Student: How does an antibody grip a small oily patch ringed by charges of both signs? That is the problem at this mostly helical site on the MPN domain of Vibrio vulnificus UPF0758 protein VV1_0825.

The target is: ALTSPQHTKLYLSSMLRDRHREAFYVLFLDNQNRVIKDEVMFEGTIDAASVYPREVVKRALHYNAAALILAHNHPSGVAEPSQADRRITRRLSDALGLVDIRVLDHFVVGDGEVVSFAERGWI

The starting Fv is: VH: QVQLVQSGAEVKKPGASVKVSCKGSGYDFQKSLIHWVRQAPGQRLEWIGEIIIIADFPKYNQKFKGRVTLTVDISASTAYMELSSLRSEDTAVYYCARTRPKPGKALDIWGQGTLVTVSS VL: DVVMTQSPLSLPVTPGEPASISCRSSQSVVFRRGINRLNWYLQKPGQSPQLLIYGASNRYSGVPDRFSGSGSGTDFTLKISRVEAEDVGVYYCMQSLQTPFTFGQGTKVEIK

A model of the two together, with the target as the first chain:
């Protein structure tokens, strides 16, 4: 279980930091913010052509999730989110909003650093 | 202009099936849900189910589960409701209606309704 | 299922006079941030229902300001400040918090 923001960052870093390709990872949460399931959903350059809101919504409904946490890595090691990362997050939030599912945060994992959208006030 | 247009009236015998279509126009069909609601003569409105368009994912009122199938053809902007094993009690006007994330899960646009009559 | 109960079920009114319709739910219809998932519809004779009020108190686009909604939690009211001939029909409340979505019995408003 993920008990703090710091624990979440460490967990996500362990799963994503050393990947040589970008991976888009989703934590599916219940109404009490407990993790139901976590998985890599997409691999390769993370942009509008590779992240499919339809698939994220389908998976969230399958698991009966109440909320999601999103994450991906930057193989460059630089954790600063791109403009594309921000647009993708908005698109997913809008799609999940159709079914009352919240995106709680989006973490970008670099080499030694993890950036949180929520800490930036972007969510 | 935003509208939902349904297929025409149907007369069916008990035991048959009916499939009603609902075509949306004037908006981004995938950014919505389609709900199905029926009204038997002199009765209140009764929710049958919804389909989450972007995910092609139906949810049903348990009362109808096993007899109703909700589907969507996204490329045609059309939702369908199929009701099987029809009984005389299924005689009703069947409506489709849309919700969007704003405002508050309200059914803001309704189709014109499709009368389904089940008689021997 | 959440049971929605309207009163009165029949409401004859004199044109120009106010009308008031009550809707009660068997359990709270409050969603996150205090949003009431309670909506009001008018079904005129021979027509599809049309949305009047969403979120208990917000008028839908194009709805005259003589219509107003109020209430929270389990008790809701729709008011028409001055009834006009075009307001006749059956009024329904509906909760949209949890499936199955459920409607009240309807209130038939008529000119007397």
């Amino acid at each position: 279980a993920l008990t703090s923001p710091q624990h979440t960052k460490l967990y996500l870093s362990s799963m994503l930091r050393d990947r040589h390709r970008e991976a888009f990872y989703v934590l599916f949460l219940d109404n009490q913010n407990r993790v139901i399931k976590d998985e890599v959903m997409f691999e390769g350059t993370i942009d509008a052509a590779s992240v499919y809101p339809r698939e994220v919504v389908k998976r969230a409904l399958h698991y009966n999730a109440a909320a999601l946490i999103l994450a991906h890595n930057h193989p460059s090691g630089v954790a600063e989110p791109s403009q594309a990362d921000r647009r993708i997050t908005r698109r997913l939030s809008d799609a999940l909003g159709l079914v009352d599912i919240r995106v709680l945060d989006h973490f970008v994992v670099g080499d030694g650093e993890v950036v949180s959208f929520a800490e930036r006030g972007w969510i | 202009q935003v509208q939902l247009v349904q297929s025409g009236a149907e007369v069916k015998k008990p035991g048959a099936s009916v499939k009603v279509s609902c075509k949306g126009s004037g908006y981004d069909f995938q950014k919505s849900l389609i709900h199905w609601v029926r009204q038997a003569p002199g009765q209140r409105l009764e929710w049958i189910g919804e389909i989450i368009i972007i995910a092609d994912f139906p949810k049903y009122n348990q009362k109808f589960k096993g007899r109703v199938t909700l589907t969507v053809d996204i490329s045609a902007s059309t939702a369908y409701m199929e009701l099987s094993s029809l009984r005389s009690e299924d005689t009703a006007v069947y409506y489709c209606a849309r919700t969007r994330p704003k405002p508050g899960k309200a059914l803001d646009i309704w189709g014109q309704g499709t009368l389904v009559t089940v008689s021997s | 299922d959440v049971v929605m109960t309207q009163s009165p079920l029949s409401l004859p009114v004199t044109p120009g006079e106010p009308a008031s319709i009550s809707c009660r739910s068997s359990q709270s219809v409050v969603f996150r941030r205090g949003i009431n998932r309670l909506n009001w519809y008018l079904q005129k004779p021979g027509q599809s229902p049309q949305l009047l009020i969403y979120g208990a108190s917000n008028r839908y686009s194009g709805v005259p300001d003589r219509f107003s909604g109020s209430g929270s939690g389990t008790d809701f009211t729709l008011k028409i400040s001055r009834v006009e001939a075009e307001d006749v029909g059956v009024y329904y409340c509906m909760q949209s918090l949890q499936t199955p979505f459920t409607f009240g019995q309807g209130t038939k408003v008529e000119i007397k």

Tutor: It must cover hydrophobic surface without stranding charges away from water. All structures and outcomes here are predictions, not measurements. Numbering runs sequentially along each chain.

Student: What does light-chain R32S do?

Tutor: It ranks far lower than the start. In CDR-L1, the arginine hydrogen-bonds to the backbone of target D100 and lies against target R102, despite their like charges. Serine may be too short to replace it, but the mutant has no reliable placement.

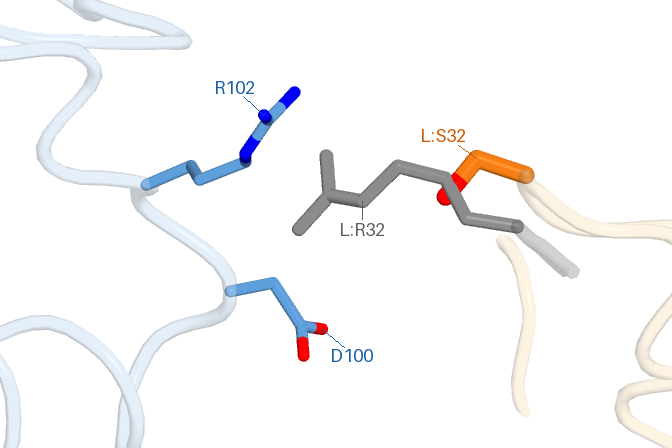
Light-chain R32S with target D100 and R102, showing the old side chain in gray, the new in orange and the target's in blue. Here and below, any dashes link polar atoms that lie close in one sampled model; the text counts only contacts that most of the models share.

Student: And light-chain R32W?

Tutor: It also comes out far behind, with no trustworthy pose. Bulk alone apparently cannot replace arginine's contacts with that target loop.

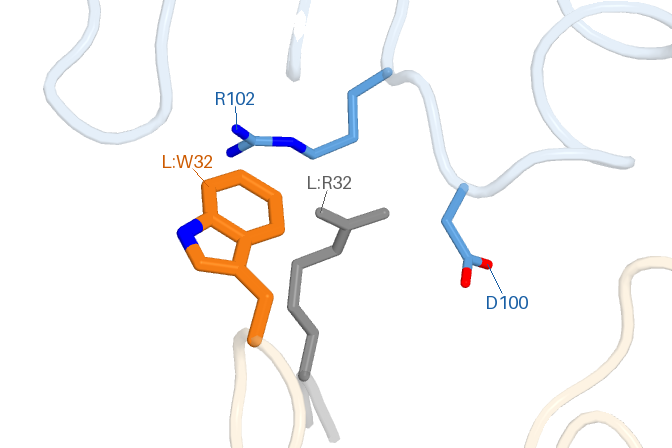
Light-chain R32W with target D100 and R102.

Student: What about heavy-chain Q30T, L33F and K105G with light-chain F31Y?

Tutor: The mutant underperforms badly in silico. Originally, heavy-chain Q30 grazes target L98 and heavy-chain L33 rests against it, while heavy-chain K105 and light-chain F31 meet target D100. Glycine cannot keep lysine's salt bridge, but the new pose is uncertain and no single edit can be blamed.

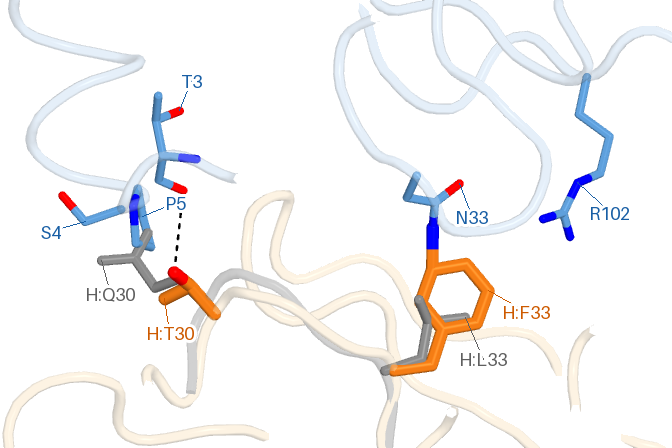
Heavy-chain Q30T and L33F, old binder overlaid on the new pose, with target T3, S4, P5, N33 and R102.

Student: How does heavy-chain G104Y fare?

Tutor: It ranks lower. Neither residue at this CDR-H3 position steadily touches the target. Heavy-chain K102 gains a salt bridge to target D94, but heavy-chain I54 loses target P53, R54 and V57, suggesting an indirect cost.

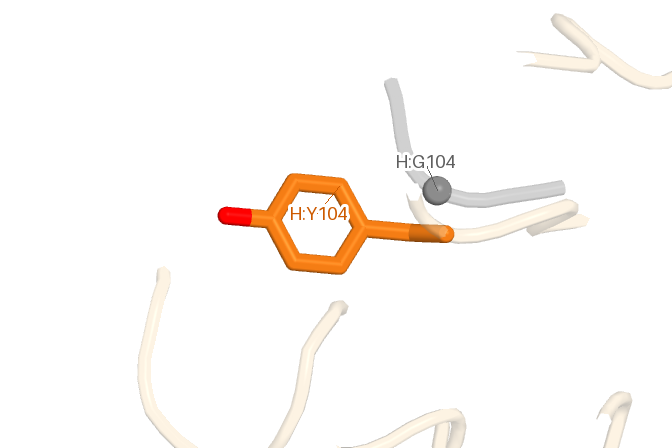
Heavy-chain G104Y, with no target residue near enough to draw.

Student: And light-chain F31Y alone?

Tutor: It comes out behind in the prediction. The ring still meets target D100 and gains a hydrogen bond to it. However, light-chain R32 loses its backbone bond there and heavy-chain I54 leaves target V57, perhaps outweighing the gain.

Student: Before looking at that one, what if light-chain F31Y accompanies light-chain R32N and F101P and heavy-chain I54L?

Tutor: That mutant ranks far lower and cannot be placed reliably. The edits alter both ends of the interface: light-chain F31 and R32 at target D100, and heavy-chain I54 at target P53, R54 and V57. Light-chain F101 has no steady contact, though proline could reshape CDR-L3. Their effects cannot be separated.

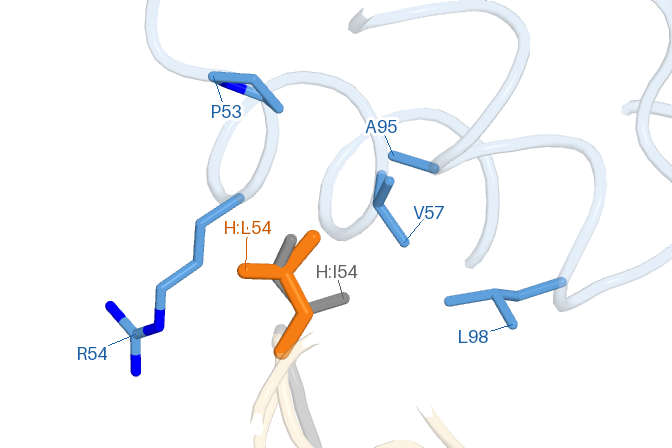
Heavy-chain I54L with target P53, R54, V57, A95 and L98.

Student: So what does light-chain F31Y teach by itself?

Tutor: It underperforms less severely than that combination, but shows that an added hydrogen bond need not help. The start remains the best design so far.

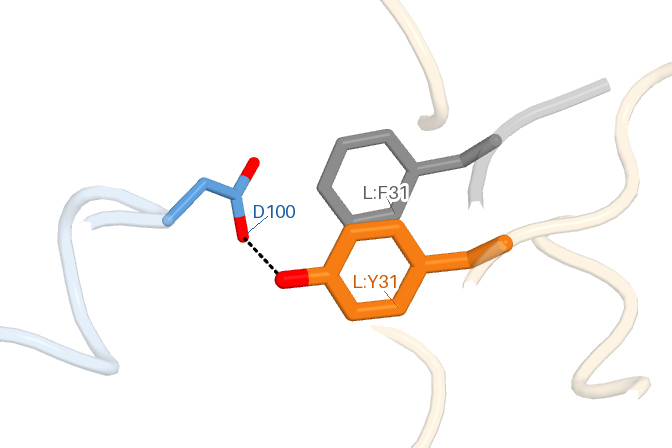
Light-chain F31Y with target D100.

Student: What about the same swap at heavy-chain F57Y?

Tutor: It ranks about level. Either CDR-H2 ring leans on target L61, so the hydroxyl seems tolerated, although heavy-chain I52 loses target L61 and heavy-chain A55 loses target K58. The edit is not kept.

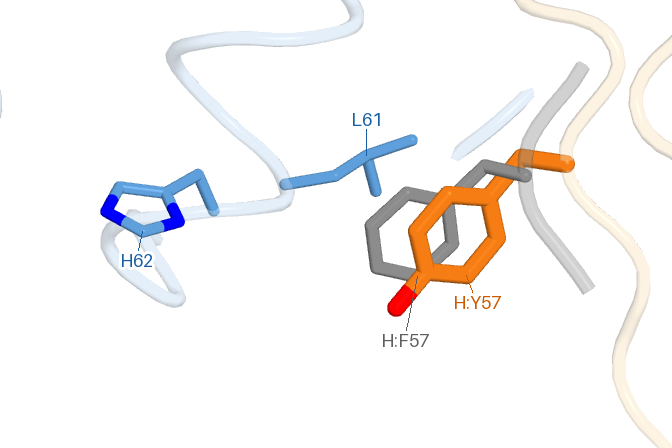
Heavy-chain F57Y with target L61 and H62.

Student: And heavy-chain K31Y?

Tutor: It underperforms in silico. This CDR-H1 lysine only brushes target L98, whereas tyrosine hydrogen-bonds to target R91 and touches target A95. Heavy-chain I52 and A55 lose the same contacts as in the previous, neutral mutant, so contacts do not readily explain the drop.

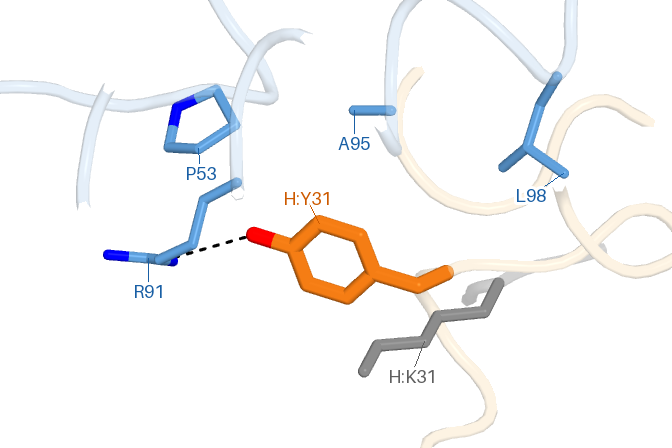
Heavy-chain K31Y with target P53, R91, A95 and L98.

Student: What does heavy-chain I52L do?

Tutor: It comes out far ahead and becomes the best design so far. Isoleucine touches target L61 and V99; leucine touches target L98 and V99, while heavy-chain A55 loses target K58. Moving the branch one carbon outward probably fits this hydrophobic patch better without adding size.

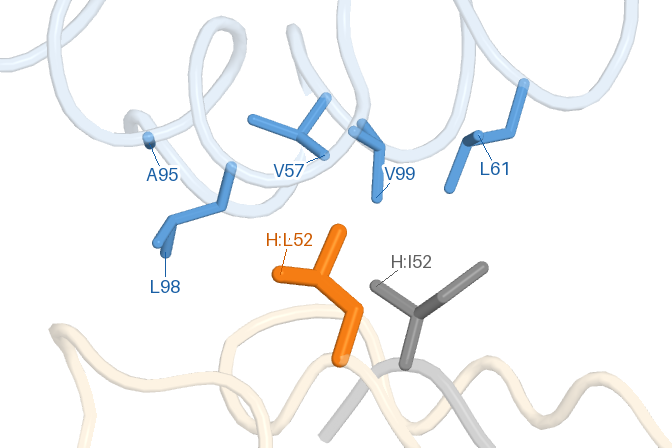
Heavy-chain I52L with target V57, L61, A95, L98 and V99.

Student: On that background, what about heavy-chain K31I, D56E, F57Y and R100M?

Tutor: The mutant ranks higher, and all four edits carry forward. Heavy-chain I31 lies along target R91, D94 and A95. Heavy-chain E56, longer than the unengaged aspartate, forms a salt bridge with target R54. Heavy-chain Y57 keeps target L61, and heavy-chain position 100 still lacks steady contact. Elsewhere, heavy-chain D28 and Q30 gain a salt bridge and a hydrogen bond, respectively, to target R91. Credit belongs to the set.

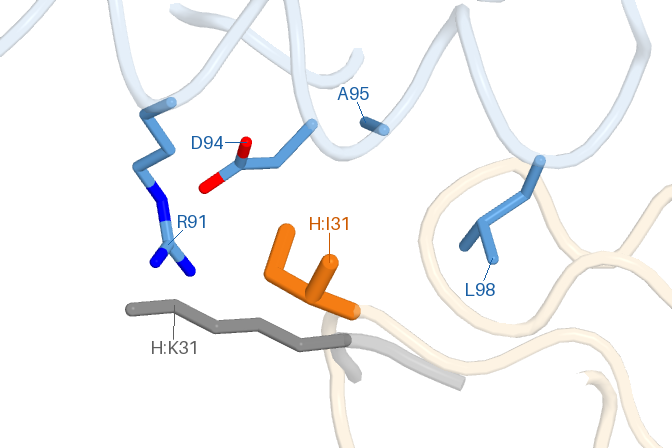
Heavy-chain K31I with target R91, D94, A95 and L98.

Student: And heavy-chain I54L, P58E and T99R with light-chain R32N?

Tutor: They fall far behind the best design so far. Heavy-chain L54 retains target P53 and R54 but loses target V57, A95 and the backbone hydrogen bond to target R54. Heavy-chain R99 trades target L98 for a salt bridge to target D100, and heavy-chain position 58 stays unengaged. Light-chain N32 lacks arginine's backbone bond. New charge pairs may not compensate for lost fit.

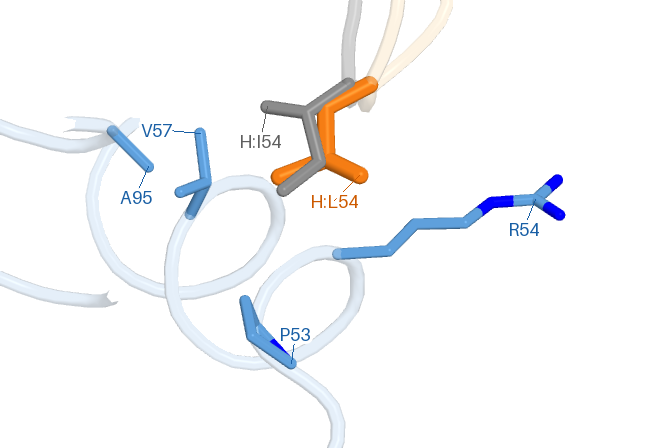
Heavy-chain I54L with target P53, R54, V57 and A95.

Student: What about heavy-chain L52I, I54F, E56D and G104Q?

Tutor: This mutant ranks far lower, and its pose shifts. Heavy-chain I52 merely skims target V99, heavy-chain F54 loses target P53 and A95, and heavy-chain D56 loses the bridge to target R54. Heavy-chain Q104, like glycine, holds nothing steadily. Undoing the favorable leucine probably contributes.

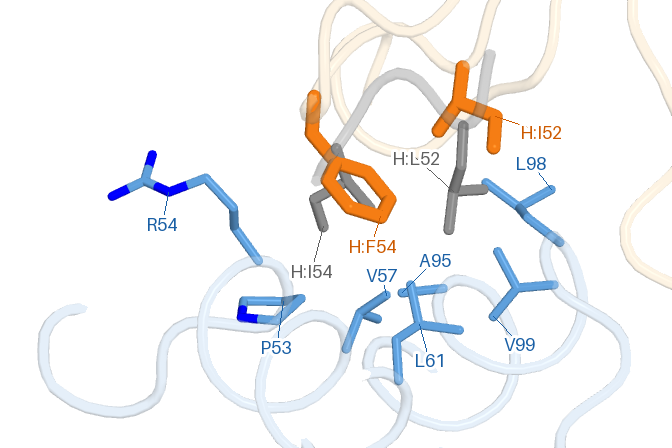
Heavy-chain I54F and L52I with target P53, R54, V57, L61, A95, L98 and V99.

Student: How does heavy-chain L33F fare alone?

Tutor: It underperforms by a wide margin. Both side chains touch target L98 and V99, but heavy-chain I54 loses target A95 and its backbone bond to target R54, and heavy-chain Q30 loses its bond to target R91. The larger ring may push neighboring residues out of position.

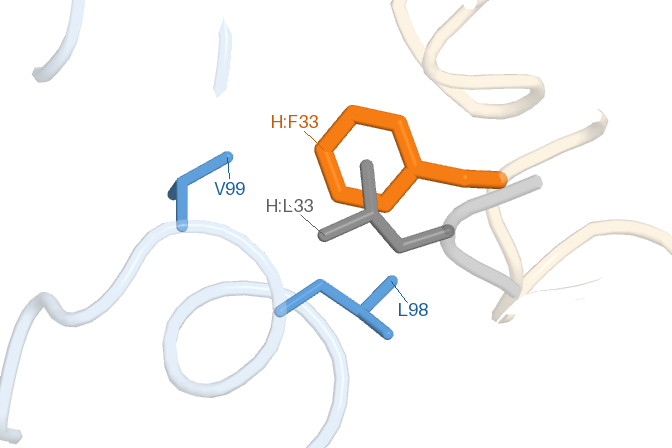
Heavy-chain L33F with target L98 and V99.

Student: And heavy-chain L33K, I54W and K105F with light-chain R32D?

Tutor: The prediction puts them far behind, without a dependable pose. Plausible costs include a charge facing target L98 and V99, extra bulk near target V57, and removal of the side chains that hydrogen-bond to the backbone of target L98 and D100.

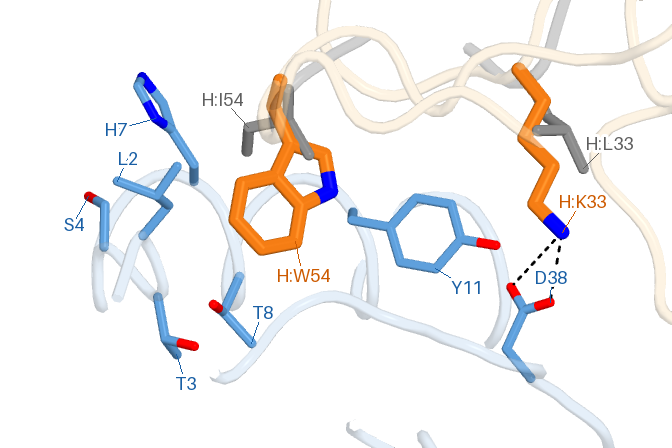
Heavy-chain I54W and L33K, old binder overlaid on the new pose, with target L2, T3, S4, H7, T8, Y11 and D38.

Student: What about heavy-chain D28E, E56Y and K105M with light-chain F31K?

Tutor: The mutant ranks far lower, and its placement is unclear. The original residues supply salt bridges to target R91 and R54, a bond to the backbone of target L98, and a ring against target D100. Only the first edit preserves that chemistry, though none is isolated.

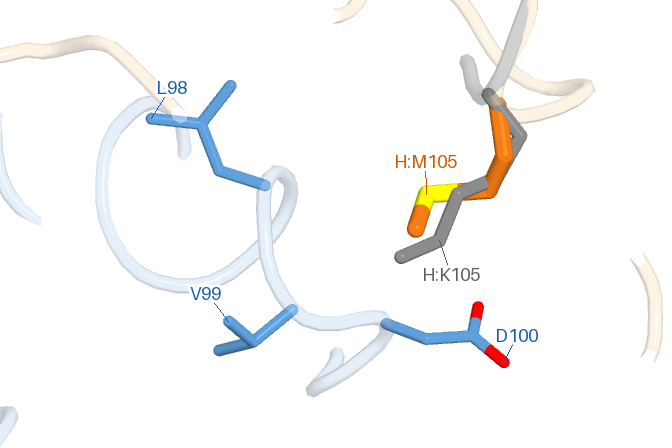
Heavy-chain K105M with target L98, V99 and D100.

Student: And heavy-chain P103L?

Tutor: It slightly outperforms the best design so far in silico and is kept. Neither residue steadily contacts the target. Heavy-chain P101 gains target D94 and L98, while heavy-chain T99 and K105 lose their contacts with target L98. Removing proline may let CDR-H3 settle differently.

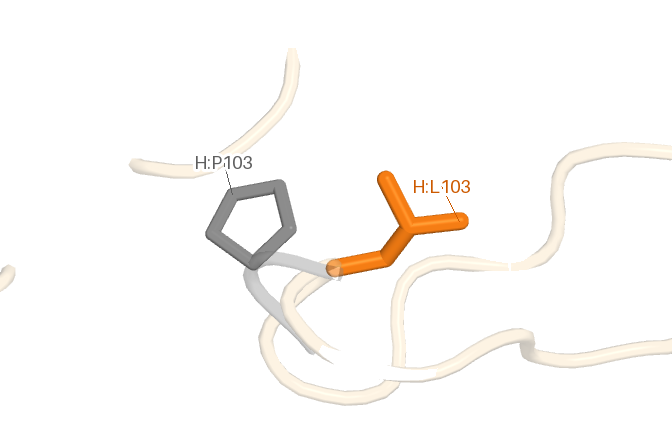
Heavy-chain P103L, old binder overlaid on the new pose, with no target residue near enough to draw.

Student: What does light-chain R32N do alone?

Tutor: It roughly ties and is not kept. Asparagine gives up the backbone bond to target D100 but also removes a like charge beside target R102, and these may cancel. The contrast with serine and tryptophan could reflect either the side chain or the improved heavy chain.

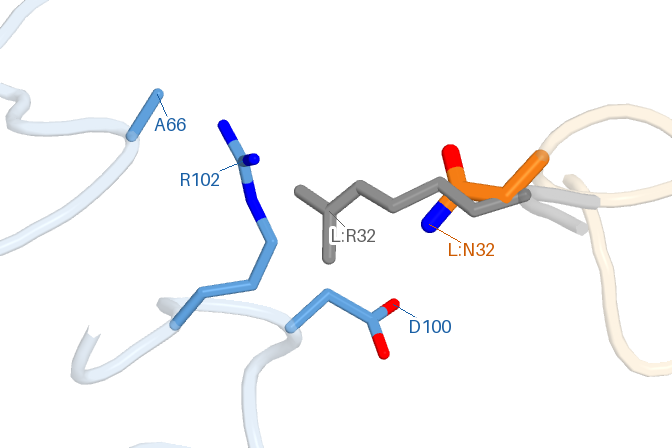
Light-chain R32N with target A66, D100 and R102.

Student: And heavy-chain Q30Y?

Tutor: The ranking hardly moves, so glutamine stays. It grazes target R91, while tyrosine grazes target R54 too. Heavy-chain D28 and I31 lose target R91, perhaps offset by a salt bridge from heavy-chain K102 to target D94.

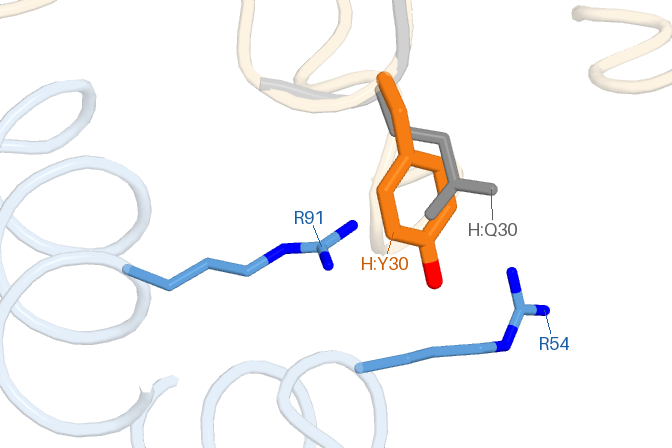
Heavy-chain Q30Y with target R54 and R91.

Student: Which design is best overall?

Tutor: The one carrying heavy-chain K31I, I52L, D56E, F57Y, R100M and P103L. It ranks far higher than the start, with a confidently predicted interface.

Its sequence is: VH: QVQLVQSGAEVKKPGASVKVSCKGSGYDFQISLIHWVRQAPGQRLEWIGEILIIAEYPKYNQKFKGRVTLTVDISASTAYMELSSLRSEDTAVYYCARTMPKLGKALDIWGQGTLVTVSS VL: DVVMTQSPLSLPVTPGEPASISCRSSQSVVFRRGINRLNWYLQKPGQSPQLLIYGASNRYSGVPDRFSGSGSGTDFTLKISRVEAEDVGVYYCMQSLQTPFTFGQGTKVEIK

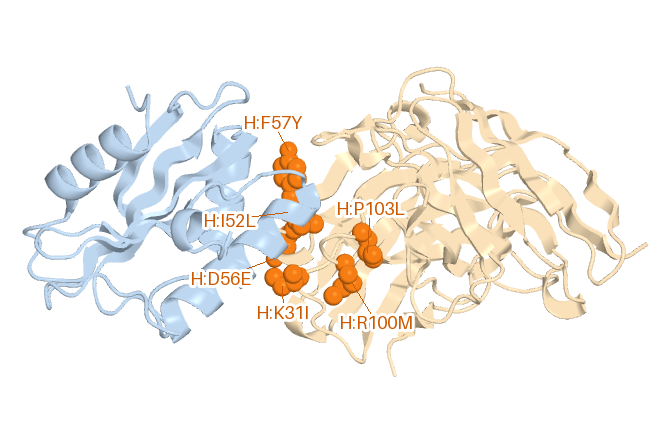
The final complex, with the target pale blue, the binder pale orange and side chains differing from the start as orange spheres.

Student: What does this target want from a binder?

Tutor: The predictions favor closely fitted aliphatic side chains at the center: heavy-chain L52 against target L98 and V99, heavy-chain L33 and P101 against target L98, and heavy-chain I31 and I54 along the helices. The two leucines have the clearest single-edit support. Either phenylalanine or tyrosine at heavy-chain position 57 suits target L61.

Around the rim, they favor opposite charges: heavy-chain D28 with target R91, heavy-chain E56 with target R54, and light-chain R37 with target D100, where light-chain F31 also sits. They disfavor phenylalanine at heavy-chain position 33 and, on the starting background, tyrosine at heavy-chain positions 31 and 104 or light-chain position 31, and serine or tryptophan at light-chain position 32. Replacing heavy-chain I54 also looks risky, though that evidence comes only from combined edits.